# Editing a nanobody against the C2 domain of C2CD4C

The target is the C2 domain of human C2 calcium-dependent domain-containing protein 4C (C2CD4C).

Target sequence: PRGSVRLLAEYEAGQARLRVHLLAAEGLYDRLCDARSINCCVGLCLVPGKLQKQRSTIVKNSRRPVFNEDFFFDGLGPASVRKLALRIKVVNKGSSLKRDTLLGEKELPLTSLLPFL

Starting nanobody: DVQLVESGGGLVQPGGSLRLSCAASGFTVGDAFMGWFRQAPGKEREFIGAIWWSGGNTYYAVSEKGRFTISRDNSKNTLYLQMNSLRPEDTAVYYCAAETESYFVQILRNLAYWGQGTLVTVSS

Predicted complex (target, then binder):
Amino acid sequence: PRGSVRLLAEYEAGQARLRVHLLAAEGLYDRLCDARSINCCVGLCLVPGKLQKQRSTIVKNSRRPVFNEDFFFDGLGPASVRKLALRIKVVNKGSSLKRDTLLGEKELPLTSLLPFL
Amino acid sequence: DVQLVESGGGLVQPGGSLRLSCAASGFTVGDAFMGWFRQAPGKEREFIGAIWWSGGNTYYAVSEKGRFTISRDNSKNTLYLQMNSLRPEDTAVYYCAAETESYFVQILRNLAYWGQGTLVTVSS
């Protein structure tokens, strides 16, 4: 299925940091799946190195989860921006009896997020 | 053909209000992800807020501090930005943008369709 995660990325030069606002996701779950099994969580980190790893809250019971969450990645000068990428990883969180299920993963160079750098 | 046409910009005094319109053609606004952006002289384009899919969920950038309201009228296929308590620093070209396709990660600065912009000048 074609699914999406919508986010905003902004570079705050005065604070040398990247702000990522995670809005929502849709289309990541089969419309026939039991919504009660839905535990959507988005992970973010900088690569290479899996730096400043962060995760959203777990949004349950919705095929169209809404997060409205901010994530900040600090210590990013212009050289770091040219060398790093943001990895976005979306999972359905498992229980004590089930593993997490990967729903999608993408790495986006910070230069592609921030074309003026 | 997808088009977005902003209107309603102009000169307004500090403390005033202005309503911008974004008339859409080639797609249904109720089925799209749509947002407003602005760009002041010498500054980067700034995200103001968005409205997405049916149900009209809205999100606003922290910097707007409750002065702006995004809405849409599906019968007129139009997106609106109501701006209140305007200040000189709100002077900018205001843009409407839309995305009609699904990508695994959608970056809001890279939406597929953009209007031409409408100038808002807040000055005495």

The site centres on the target strand from S4 to E10. Nearby lie a nonpolar patch including target I88, V90 and L108, and a polar region including target R2, E26 and R64. Both chains are numbered sequentially, without an antibody numbering scheme, and every edit is to the binder.

All structures and binding effects here are computed predictions, not experimental measurements.

## 1. I107V

What does shortening a CDR3 side chain with I107V do to the starting design?

Result: Predicted binding is unchanged. Isoleucine touches target L7, L108 and L113, whereas valine keeps only L7. Binder W52 meanwhile gains contact with target L23 and A24. The start remains the running best.

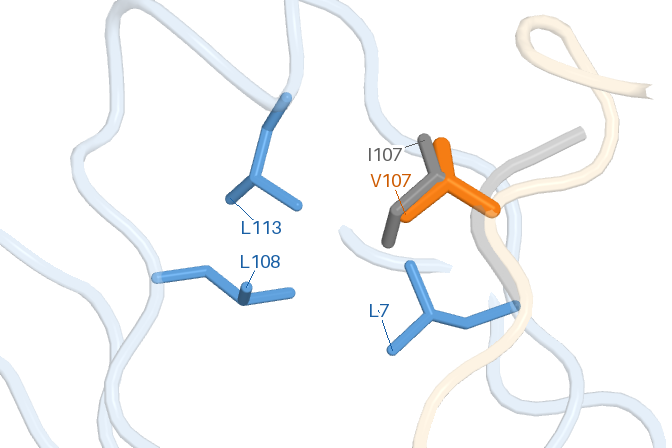
I107V beside target L7, L108 and L113, with the old side chain gray, the new one orange and target residues blue. In every panel, a dashed line is a polar contact in that particular model; the text follows the consensus of the predictions, so the two can differ.

## 2. W53G

What happens when W53G removes a CDR2 side chain?

Result: The modelled interaction is about as strong. Tryptophan rests against target R64, while glycine only grazes E26 and R64. New contacts from binder R109 to target L8 and E10 may compensate. The edit is not kept.

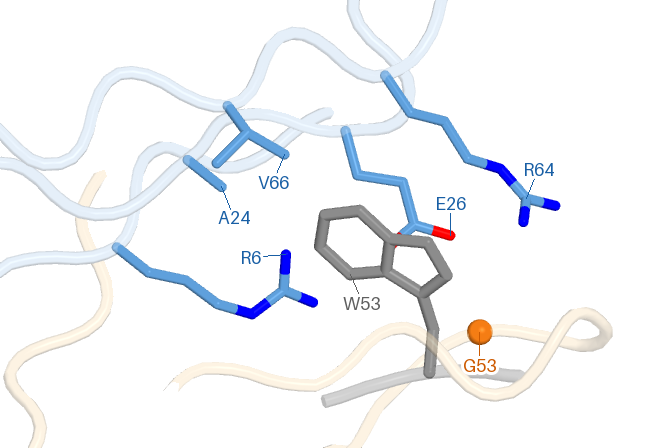
W53G with target R6, A24, E26, R64 and V66.

## 3. Y103N

How does Y103N, exchanging a CDR3 ring for a small amide, fare?

Result: Expected affinity holds steady. Tyrosine only skims target G3, S4 and V5, and asparagine skims the first two, so there is probably little to lose. The running best stands.

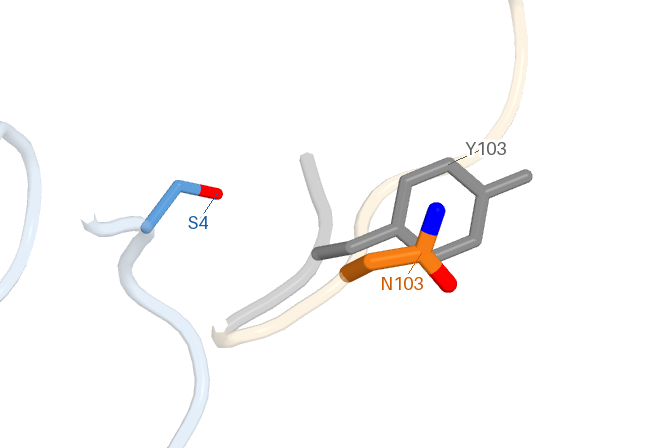
Y103N beside target S4.

## 4. L108F

What follows from making a CDR3 leucine aromatic with L108F?

Result: The edit is predicted to impair binding and is dropped. Binder L108 forms a backbone hydrogen bond with target L7 and nestles against L7, L8 and L23. The mutant cannot be placed reliably, so a poor fit for the ring is only an inference.

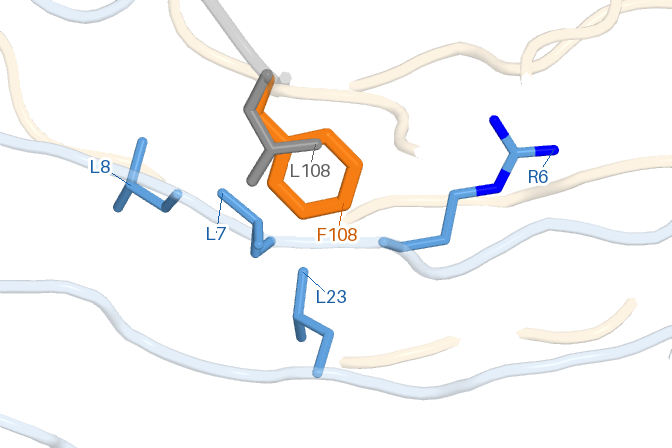
Binder L108F with target R6, L7, L8 and L23.

## 5. R109K

Does swapping positive side chains with R109K in CDR3 matter?

Result: Predicted binding is essentially unchanged. Arginine brushes the surface around target L8 and F116. Lysine contacts target L8 and forms a salt bridge with E10, while binder N110 gains a hydrogen bond to the target S112 backbone. These additions bring no clear benefit, and arginine stays.

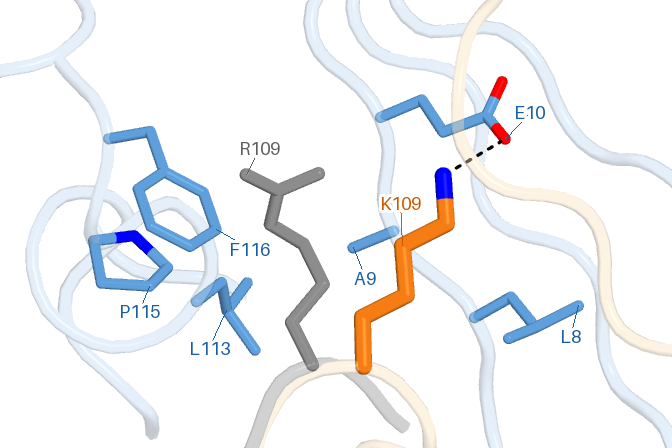
R109K with target L8, A9, E10, L113, P115 and F116.

## 6. W52S

What does W52S, putting a small polar residue in CDR2, do?

Result: It is predicted to improve binding, and this mutant becomes the running best. Tryptophan's contact with target V66 gives way to a serine hydrogen bond with E26. Binder Y59 gains contact with target A24 and a hydrogen bond to E26, and binder Y103 gains a backbone hydrogen bond to target S4. Less bulk may let CDR2 settle against the target.

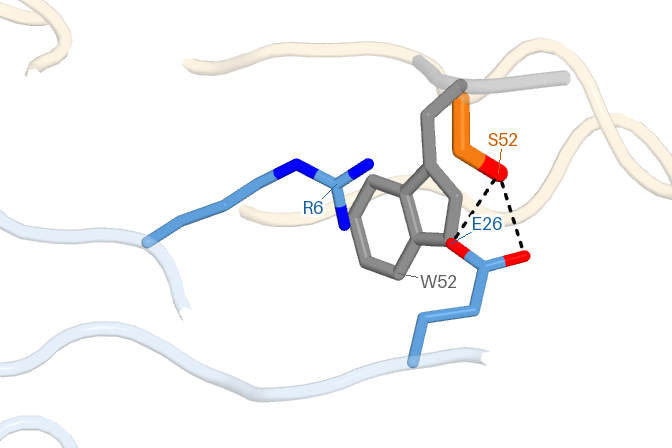
W52S with target R6 and E26, the old binder overlaid on the new pose.

## 7. S102D

How does adding a negative charge to CDR3 with S102D play out?

Result: The modelled interaction gets stronger, and S102D joins W52S in the running best. Serine touches target P1 and hydrogen-bonds to the R2 backbone; aspartate forms a salt bridge with R2, a plausible source of the gain. Binder W53 also takes up hydrogen bonding to target E26 as binder S52 and Y59 lose it.

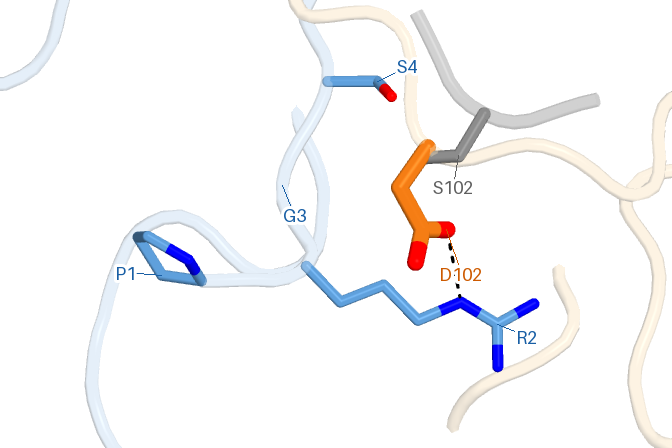
S102D with target P1, R2, G3 and S4.

## 8. I107V

What does I107V do on this updated background?

Result: Predicted binding is again unchanged. Both side chains lie against target L7 and L113, suggesting that isoleucine's extra carbon adds little. Isoleucine stays.

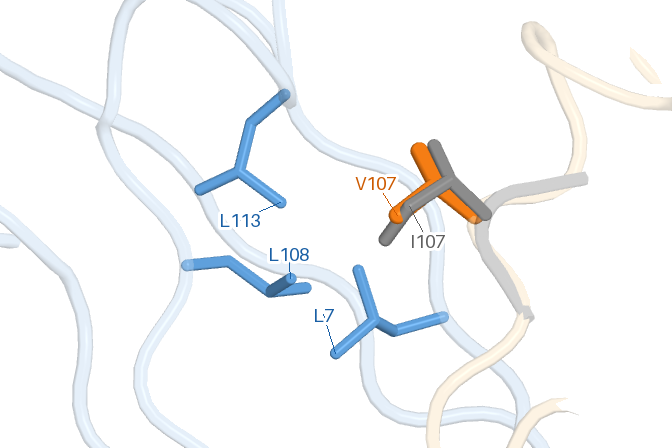
I107V with target L7, L108 and L113.

## 9. N110D

What comes of N110D, which turns a CDR3 amide into an acid?

Result: The mutant is expected to bind about equally well and is not adopted. Asparagine's hydrogen bond to the target S112 backbone fades to a glancing contact, while binder S52 regains its bond to target E26, perhaps offsetting the loss.

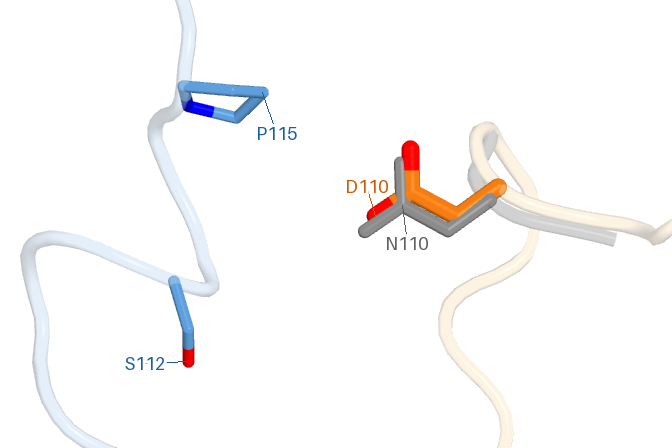
N110D with target S112 and P115.

## 10. F33S

How does F33S, trading a CDR1 ring for a hydroxyl, fare?

Result: Predicted binding is sharply reduced, so phenylalanine stays. Its ring lies against target R6, whereas serine offers a hydrogen bond. Binder S54 also loses its hold on target E26, although binder S52 gains a bond there. An aromatic face may suit this arginine better than a small polar group does.

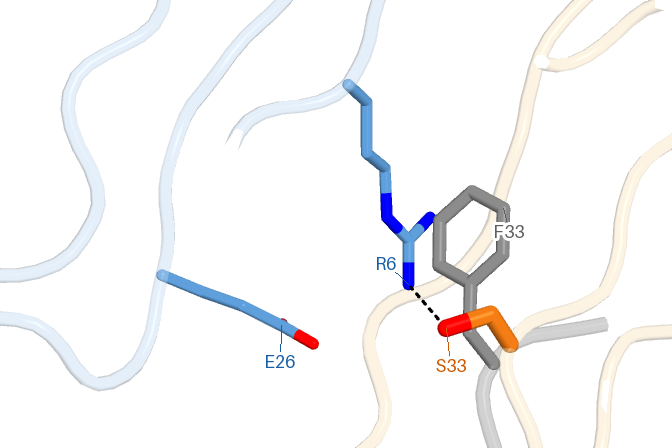
F33S with target R6 and E26.

## 11. F33Q

What about a longer polar side chain there, with F33Q?

Result: This mutant is expected to be a weaker binder and is set aside. Glutamine both touches and hydrogen-bonds to target R6, but binder W53 loses its contacts with target E26. Retained packing may explain why the penalty is smaller than with serine.

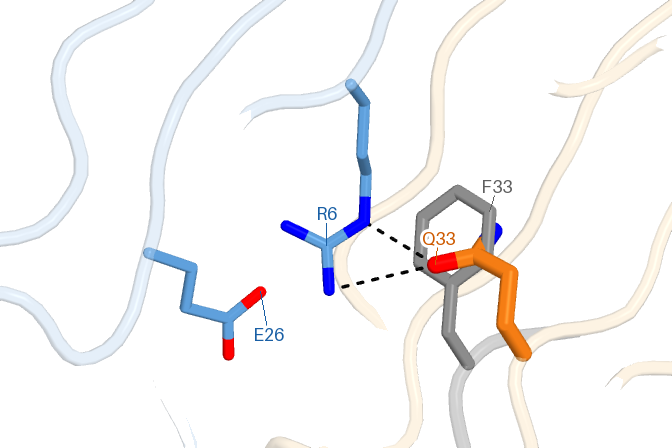
F33Q with target R6 and E26.

## 12. V105F

What happens when V105F enlarges a nonpolar CDR3 residue?

Result: The modelled interaction gets much weaker, and valine is retained. Valine sits among target V5, L7, I88, K106 and L108. The ring loses target L7 and L108 and meets V90, G104 and E105, while binder W53 and S54 lose hydrogen bonds to target E26. The pocket seems too small for it.

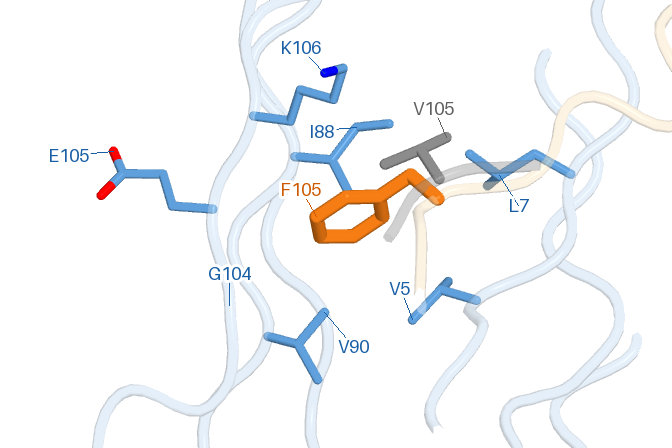
V105F with target V5, L7, I88, V90, G104, E105 and K106.

## 13. S52Y

What does S52Y, placing a phenol ring in CDR2, do?

Result: It is expected to reduce affinity greatly and is discarded. Serine only grazes target E26. Tyrosine reaches target A24 and V66, but binder W53 and S54 lose hydrogen bonds to target E26, suggesting that the ring displaces its neighbours.

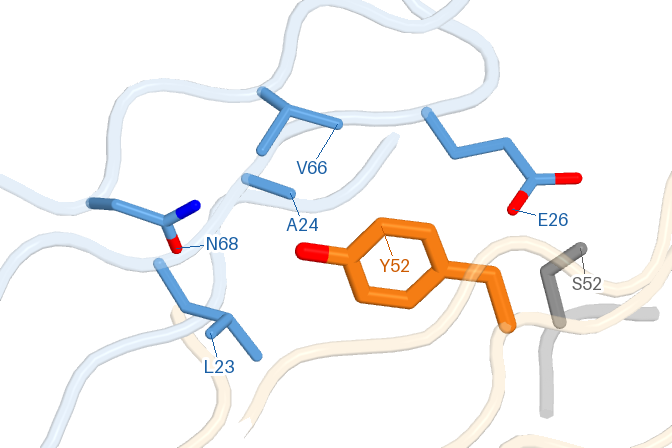
S52Y with target L23, A24, E26, V66 and N68.

## 14. Y103P

How does introducing proline into CDR3 with Y103P turn out?

Result: The edit is expected to enhance affinity and enters the running best. The backbone hydrogen bond to target S4 persists, and binder D102 gains a salt bridge with target R6, though binder V105 and Q106 lose contacts with target V5 and S4, respectively. Proline restricts backbone motion and may hold D102 in a useful position.

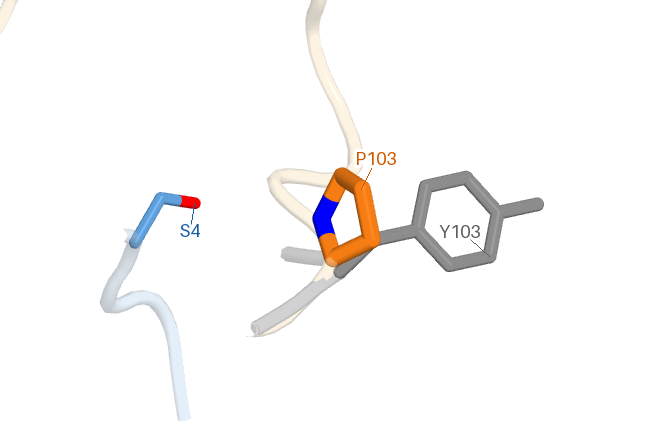
Y103P beside target S4.

## 15. S52W

What follows when S52W restores the original CDR2 tryptophan?

Result: It is predicted to impair binding severely, so serine stays. Where serine hardly reaches target E26, tryptophan presses on A24, E26, R64 and V66, and binder Y59 shifts from target A24 to N68. As with tyrosine, bulk here probably disturbs how CDR2 sits, despite the added contacts.

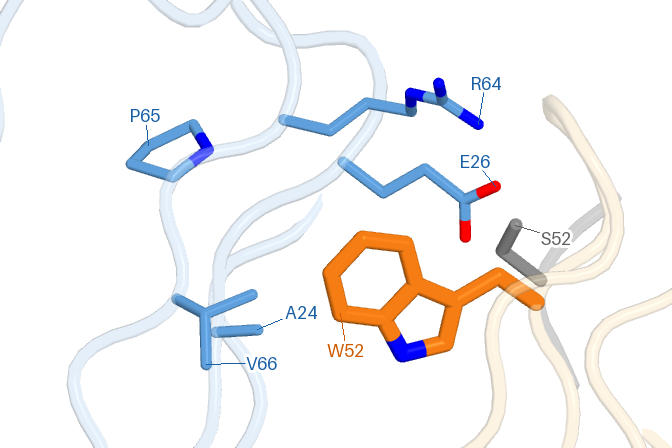
S52W with target A24, E26, R64, P65 and V66.

## 16. L108D

What is the effect of L108D, which makes a CDR3 leucine acidic?

Result: Predicted binding is greatly reduced, and the edit is dropped. Leucine contacts target R6, L7, L8 and L23 and pairs with the L7 backbone. No dependable pose emerges for the mutant, but burying a charge among leucines is likely costly.

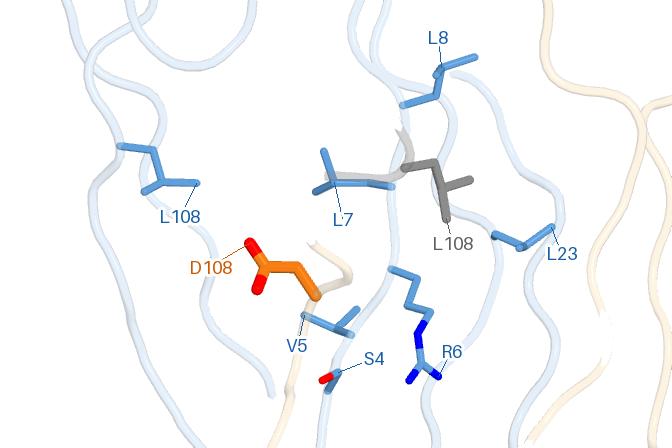
Binder L108D overlaid on the earlier design's pose, with target S4, V5, R6, L7, L8, L23 and L108.

## 17. V105W

How does tryptophan in CDR3, through V105W, fare?

Result: The mutant is expected to be a far weaker binder and is not kept. Valine fits against target L7, I88, K106 and L108. The mutant's placement is uncertain, although crowding would agree with the V105F outcome.

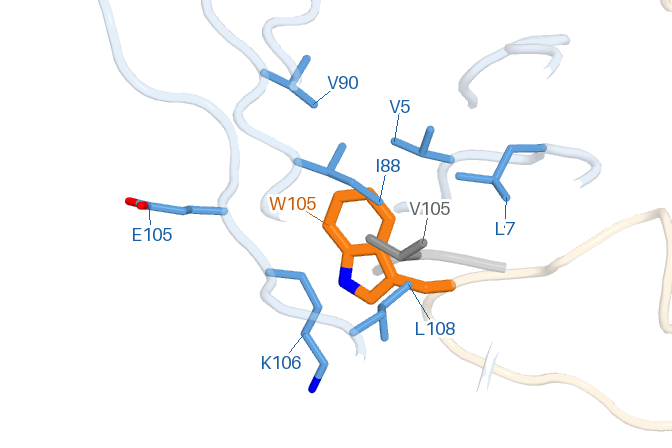
V105W with target V5, L7, I88, V90, E105, K106 and L108.

## 18. N57S

What does shortening a polar CDR2 residue with N57S do?

Result: The modelled interaction stays about the same. Asparagine leans on target R64 and serine hydrogen-bonds to it, apparently an even trade. The running best stands.

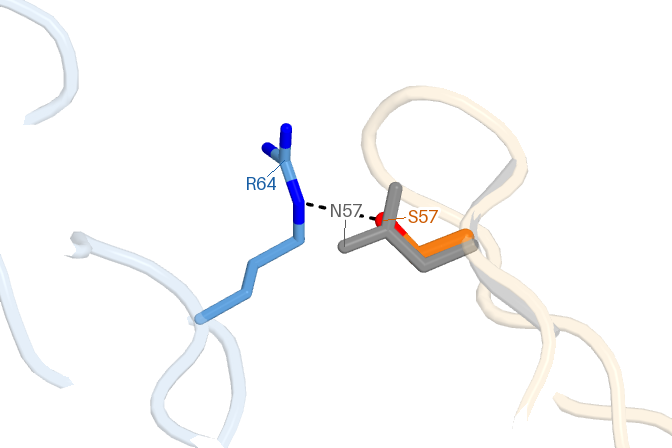
N57S beside target R64.

## The overall best design

The best design carries W52S, S102D and Y103P. It is predicted to bind far better than the start, and its interface is modelled with confidence.

Final sequence: DVQLVESGGGLVQPGGSLRLSCAASGFTVGDAFMGWFRQAPGKEREFIGAISWSGGNTYYAVSEKGRFTISRDNSKNTLYLQMNSLRPEDTAVYYCAAETEDPFVQILRNLAYWGQGTLVTVSS

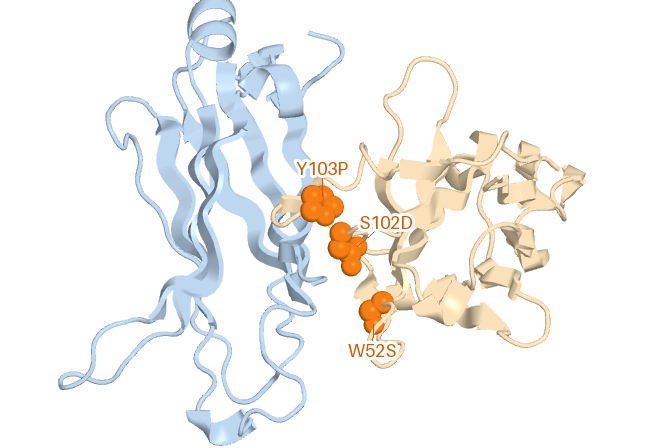
The final complex, with the target pale blue, the binder pale orange and side chains that differ from the start as orange spheres.

## What this target wants from a binder

The predictions favor a CDR3 that pairs with the backbone of target V5 and L7 through binder F104, Q106 and L108, though F104 and Q106 are untested by edits. Nonpolar side chains of modest size suit this stretch of the binder: valine at 105, leucine at 108, and isoleucine or valine at 107.

Around that core, they favor binder D102 facing target R2 and R6, proline at 103, and an aromatic ring at 33 against target R6. A small serine at binder position 52 appears to leave room for W53 and S54 to hydrogen-bond with target E26, although the W53 side chain is dispensable in the starting design. Binder positions 57, 109 and 110 tolerate the conservative edits tried.

The binder changes to avoid are large rings at 52 or 105, phenylalanine or aspartate at 108, and polar replacements for F33.